# Reading the interface between a minibinder and a Pseudomonas ATPase

The target is an ATPase from Pseudomonas, or possibly one domain of it, and the binder is a helical minibinder of 88 residues.

Target sequence: MDKYQKSRKDKLFKSHPLDPYAMPLRPGGKARCPQCGAAYHDGEWHWHSPTGPGHVESTVCPACRRIEDRAAAGQVRVSGRFLDSHEDEIRQLMQHTEQQEKQTHVLERLIAIDRQQNELVAMTTGTHLANRIGHELEAAYDGHCSYQYSDSEVYLSVDWHRD

Starting binder: GKEDIERMFYSAERLLKQLAEGGTPELQRHRIEALIRIFKRLLEEIVKAYAAKEISKEDAEAFLERYGELLEYFIEVARRVLEEIARQ

In silico complex, binder last:
């Protein structure tokens, strides 16, 4: 990719993010989410509070906003006969994976884990957590897992099946 | 407050753009459901902010006009999407 094409694509994607929950906060701005306690500073969200001078705004983080709206960036669909007798274990695996993932990826949370007739469906605030859950299910229980990103990579659908 | 209302409009407008551009039936149904929640919460927030005197009458009227225009667009896009899903 020549320099001109790369620079033009960078402007298109960086200046106009497709993420509905991307927050146009100034890179030097500081905020704290009143719902989960995550803090925005140095251009990113962290669990640790900012130190030093400067105003810290109260701002609901993108993850908590997605939870309020139930607006997933990722989905894990579990199906198959194994689900019928192992639902509690699968739910615990999903919750444990979230606890591990959000330690380093602050905006990766579970929105809901809903049982439908033949499926268990987890919704996540980010694609990384959905991806991790799929890998953890495969590692723990084998089965078949497939991963489908949208064209813009703003959404991940994971399907895990085991009889 | 006023900033929360603006962020909610931003999210709704971007989700509507995604809905209009297309996706799998399951993703499109999900987007419609999320937008329904956003529109309900957005209206509630406008009313609450005005009642709490966090926004002026002029701001509330402008937000409600914007809300109505965006909701009308959502209904049109959602109708087309639901018809497409029904054909599949």

The site includes a proline-rich target loop, H16 to L25, which faces binder helix 1. Nearby, the target's charged R65, E68, D69 and R70 lead into A71 and A72, and much of this stretch faces binder helix 2. All structures here, and all verdicts on whether binding rises, falls or holds, are computed rather than measured.

## Round 1: R37D

What happens when an arginine in binder helix 2 becomes aspartate?

Prediction: R37D is far inferior to the start by the score. Binder R37 lies against target D69 and R70, despite sharing the latter's charge. Aspartate is shorter and may be repelled by target E68 and D69, but the variant cannot be placed reliably, so this is conjecture. R37 stays.

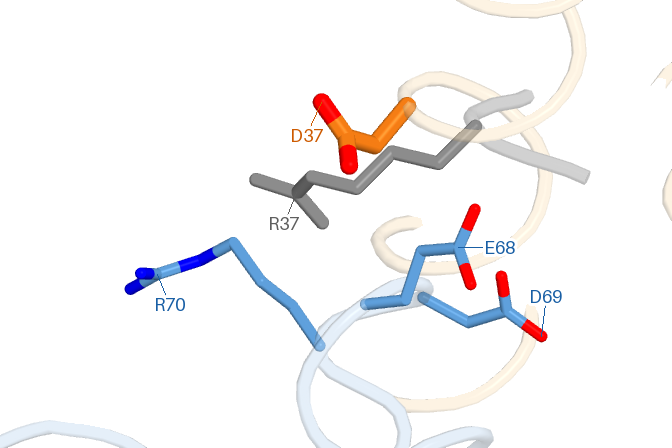
R37D beside target E68, D69 and R70, with the old side chain gray, the new one orange and target residues blue. Here and below, any dashes link polar atoms that lie close in one sampled model; only those that persist from model to model count as bonds in the text.

## Round 2: L15N

How does asparagine compare with leucine at this position in binder helix 1?

Prediction: L15N is expected to reduce affinity sharply. The leucine rests against the rings of target P20 and Y21, which a polar amide probably suits poorly. The model finds no trustworthy pose for the variant, and L15 is kept.

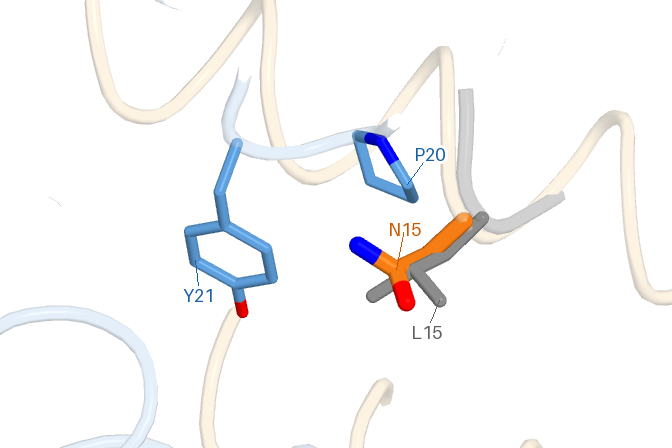
L15N laid onto the earlier design's pose, with target P20 and Y21.

## Round 3: R7I

What follows from exchanging a helix 1 arginine for isoleucine?

Prediction: R7I is predicted to be neutral. Binder R7 touches target M23 and has a backbone hydrogen bond to target R65. Isoleucine loses the bond but touches both residues, which may be compensation enough. The start remains the best design so far.

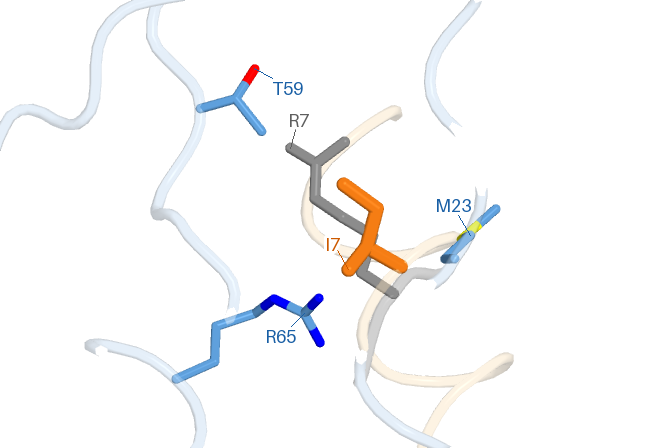
R7I with target M23, T59 and R65.

## Round 4: R14G

What if another helix 1 arginine loses its side chain altogether?

Prediction: The predicted effect of R14G is strongly positive. Arginine leans on target L18 and P20, whereas glycine makes a backbone hydrogen bond to target H16. Glycine usually destabilizes a helix, but removing a long, charged side chain may let this one settle against the loop. The variant becomes the best design so far.

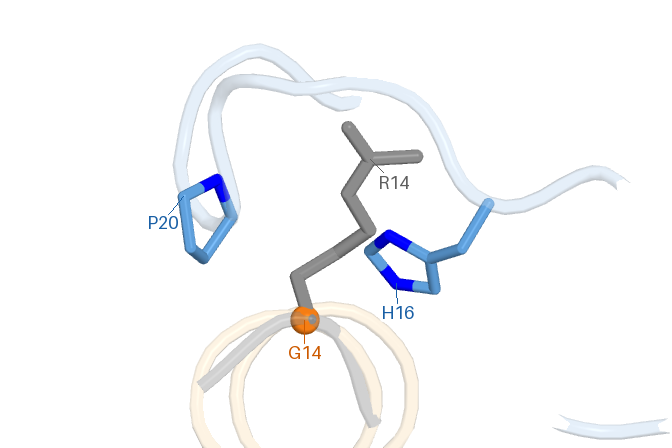
R14G with target H16 and P20, the old binder laid onto the new pose.

## Round 5: R41Q

How does the design fare with glutamine in place of this helix 2 arginine?

Prediction: With R41Q it is less likely to bind, by the model. Binder R41 forms a salt bridge with target D69 and a hydrogen bond to the backbone of target E68. Glutamine still touches E68 but makes neither bond, and a new contact between binder Y73 and target F13 apparently cannot cover the loss. R41 is retained.

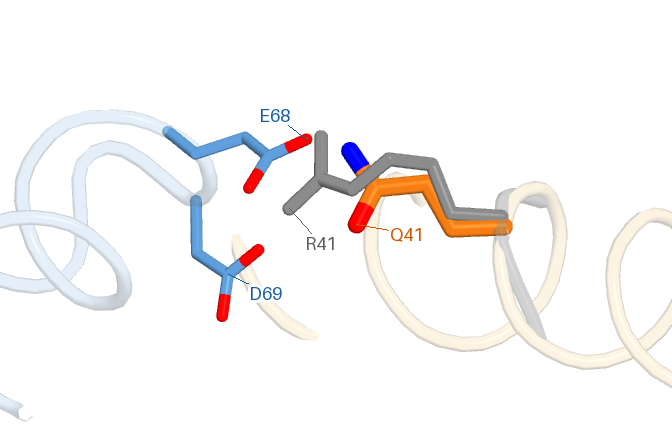
R41Q with target E68 and D69.

## Round 6: A34V

What does valine do in place of a helix 2 alanine?

Prediction: A34V is expected to enhance affinity. Both side chains meet target A71, so the contacts alone do not explain the gain. Valine's extra carbons may fill the space more snugly. It is carried forward with R14G.

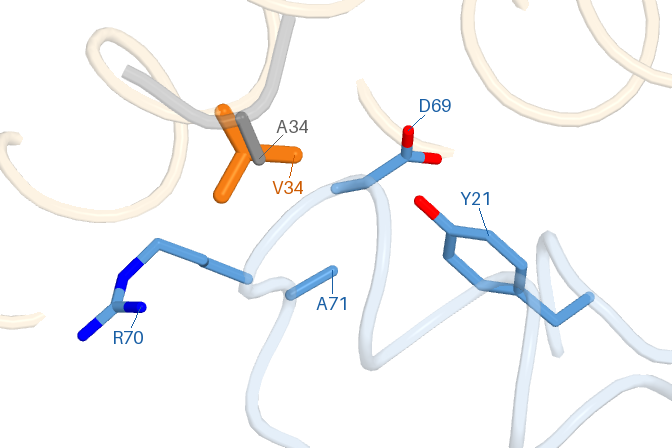
A34V among target Y21, D69, R70 and A71.

## Round 7: V34M

And if the same position takes methionine?

Prediction: V34M is predicted to be highly deleterious. Methionine reaches target R70 as well as A71, but binder H30 loses its packing against target A71 and A72, and binder K17 loses a hydrogen bond to the backbone of target H16. The longer side chain plausibly wedges the surfaces apart. Valine stays.

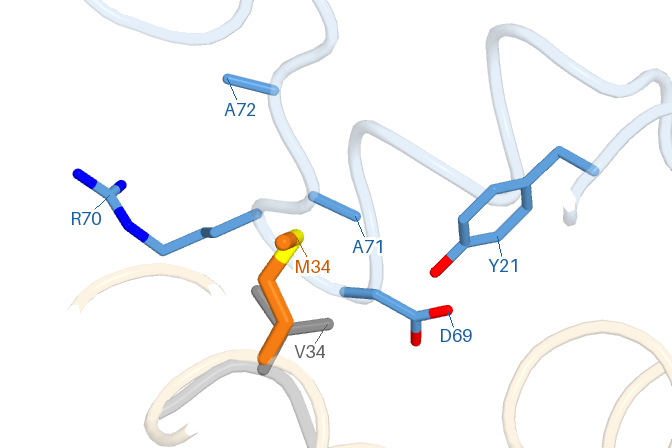
V34M among target Y21, D69, R70, A71 and A72.

## Round 8: M8R

What comes of turning a helix 1 methionine into arginine?

Prediction: M8R is superior by the score. Methionine only grazes target R65, while arginine forms a salt bridge with target E68, though close to R65's positive charge. Target R65 trades a hydrogen bond with binder S11 for a salt bridge with binder D4. Binder R7 also gains contact with target T59 and a hydrogen bond to the backbone of target M23. The new pairings seem to outweigh the repulsion, and M8R joins R14G/A34V.

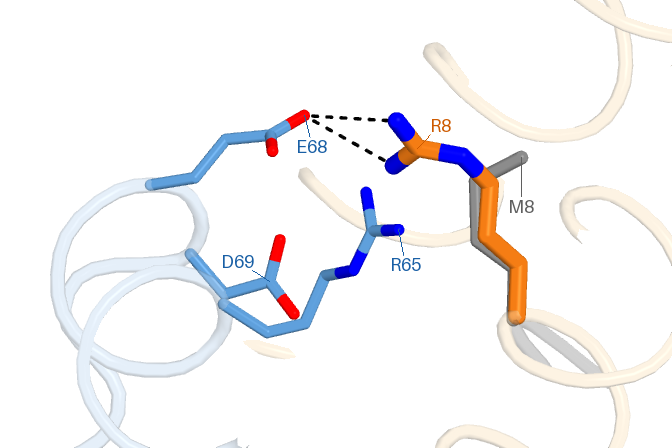
M8R with target R65, E68 and D69.

## Round 9: G14V

How does binder position 14 respond to valine?

Prediction: G14V is about level with the best design so far by the score. The pose shifts, and valine touches target L18 and P20 in place of glycine's bond to H16. Several other contacts rearrange too. Since glycine and valine both serve, the earlier gain probably came from shedding arginine's length or charge. G14 is kept.

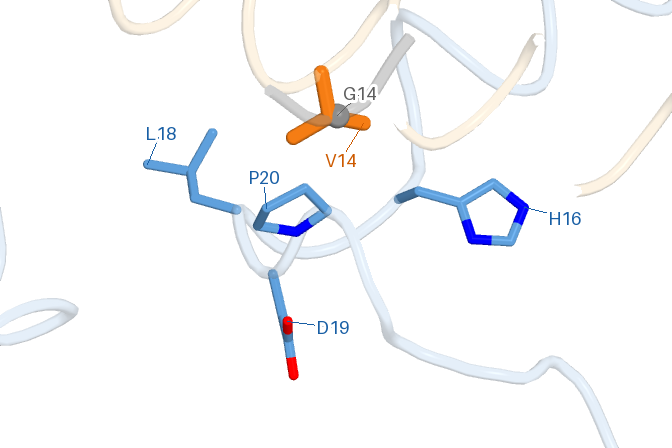
G14V with target H16, L18, D19 and P20.

## Round 10: E72K

What does a charge reversal in binder helix 3 bring?

Prediction: E72K is expected to leave affinity much the same. Binder E72 has a salt bridge with the target's R8, whereas lysine merely brushes target Q5 and R8. That bridge apparently contributes little, and the substitution is not adopted.

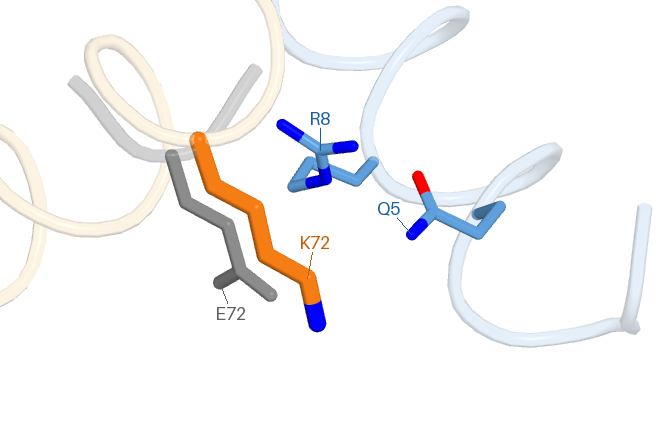
E72K with target Q5 and R8.

## Round 11: K17L

What if a helix 1 lysine becomes leucine?

Prediction: The predicted effect of K17L is neutral. Lysine contacts target F13 and hydrogen-bonds to the backbone of target H16. Leucine lies against target K9, F13 and H16 without that bond, and binder G14 loses its own bond to H16. Added packing may balance the lost bonds. K17 remains.

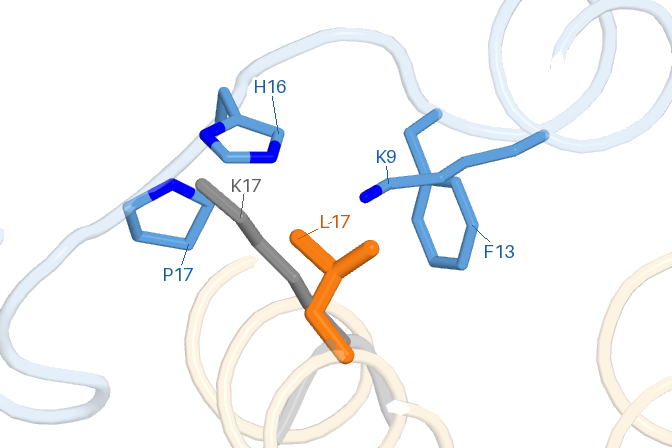
K17L with target K9, F13, H16 and P17.

## Round 12: Y10E

How does glutamate perform in place of the helix 1 tyrosine?

Prediction: Y10E makes the design far less likely to bind, by the model. Tyrosine spreads across target H16, P17, P20, A22 and M23, with a backbone hydrogen bond to H16. Glutamate scarcely reaches H16 and P20, and binder R7 and G14 lose their bonds to the loop. Despite gains elsewhere, including a salt bridge from binder R8 to target D69, losing the ring appears costly. Y10 stays.

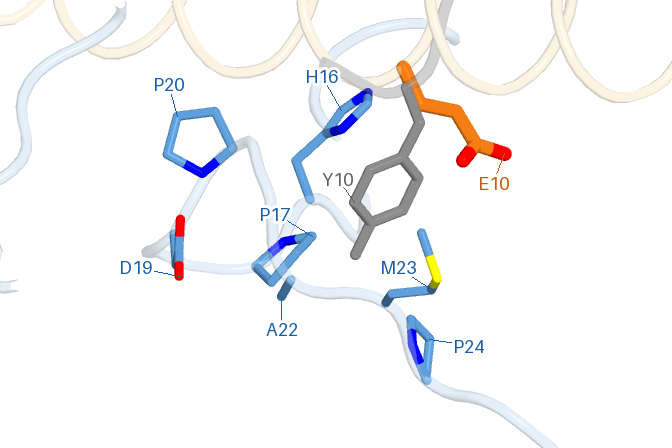
Y10E along the target loop, including H16, P17, P20, A22 and M23.

## Round 13: L27W

What is the effect of tryptophan at this leucine in binder helix 2?

Prediction: L27W is roughly equivalent by the score. Leucine touches target Y155. Tryptophan keeps that contact, adds target A72, G74 and Q75, and hydrogen-bonds to target S157, while binder Y10 and Q18 also gain partners. The contacts do not explain why this brings no advantage. L27 is retained.

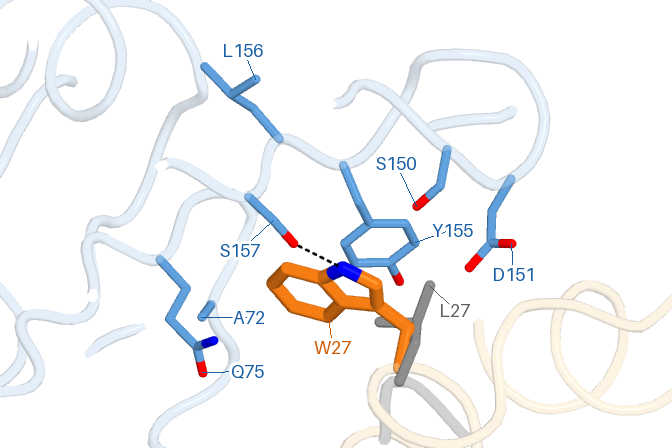
L27W with target A72, Q75, Y155 and S157.

## Round 14: K17T

Back at binder position 17, how does threonine compare with lysine?

Prediction: K17T is predicted to be neutral. The short side chain only skims target F13 and H16, giving up lysine's hydrogen bond, while binder R37 gains one to the backbone of target D69. Together with K17L, this suggests a tolerant position. The best design so far is unchanged.

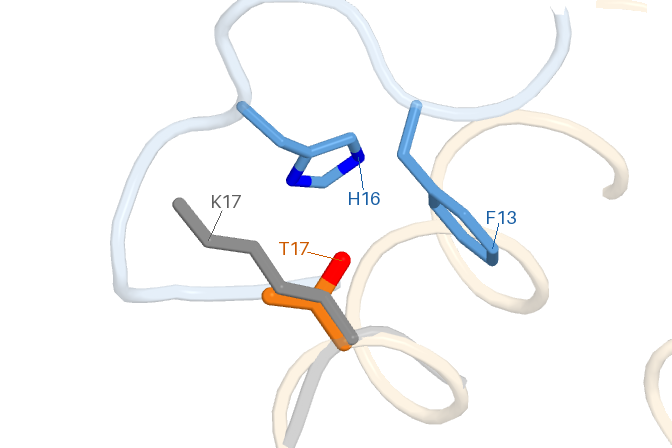
K17T with target F13 and H16.

## Round 15: Y10L

What happens with leucine at binder position 10?

Prediction: The predicted effect of Y10L is negative. Of tyrosine's partners, leucine keeps only target H16, and binder R7 and K17 lose hydrogen bonds to the loop backbone. The penalty is milder than with glutamate, suggesting that a nonpolar side chain partly stands in for the broad ring. Y10 is kept.

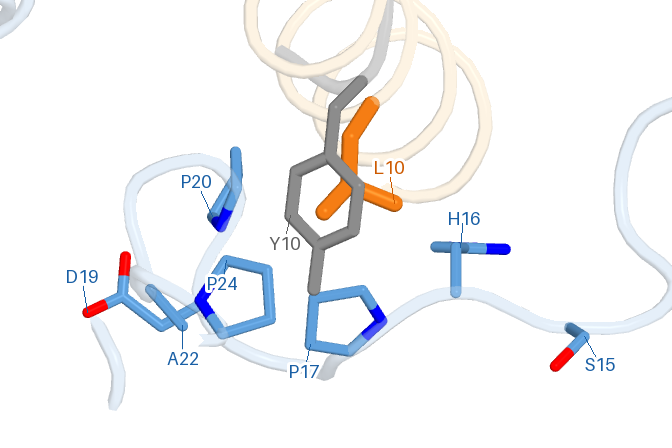
Y10L along the target loop, including H16, P17, P20 and A22.

## The best design and what this target wants

The best design overall carries M8R/R14G/A34V. It is far superior to the start by the score, and its interface is predicted with confidence.

Final binder: GKEDIERRFYSAEGLLKQLAEGGTPELQRHRIEVLIRIFKRLLEEIVKAYAAKEISKEDAEAFLERYGELLEYFIEVARRVLEEIARQ

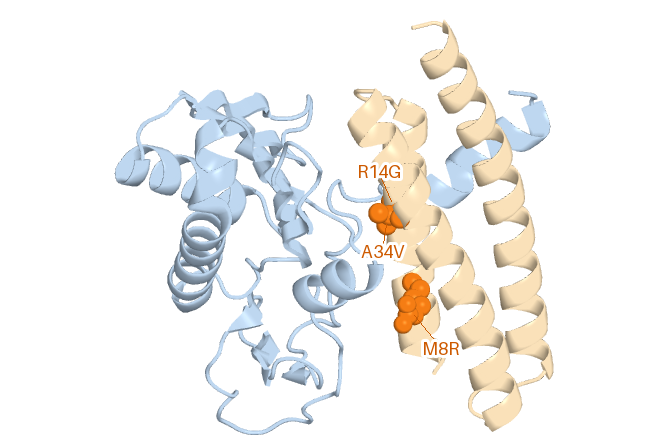
The final complex, with the target pale blue, the binder pale orange and the side chains that differ from the start (M8R/R14G/A34V) as orange spheres.

Against the target's proline-rich loop, the predictions favor a broad aromatic side chain at binder position 10, a nonpolar leucine at 15, and a small, uncharged residue such as glycine or valine at 14. Near target E68 and D69, they favor arginines at binder positions 8, 37 and 41. Opposite target A71, binder position 34 appears sensitive to size, with valine preferred to both alanine and methionine.

The predictions argue against an acid at binder position 10 or 37, a polar amide at 15, arginine at 14 and a long side chain at 34. Binder positions 7, 17, 27 and 72 tolerate the substitutions tried, so an added or lost contact there need not change predicted affinity.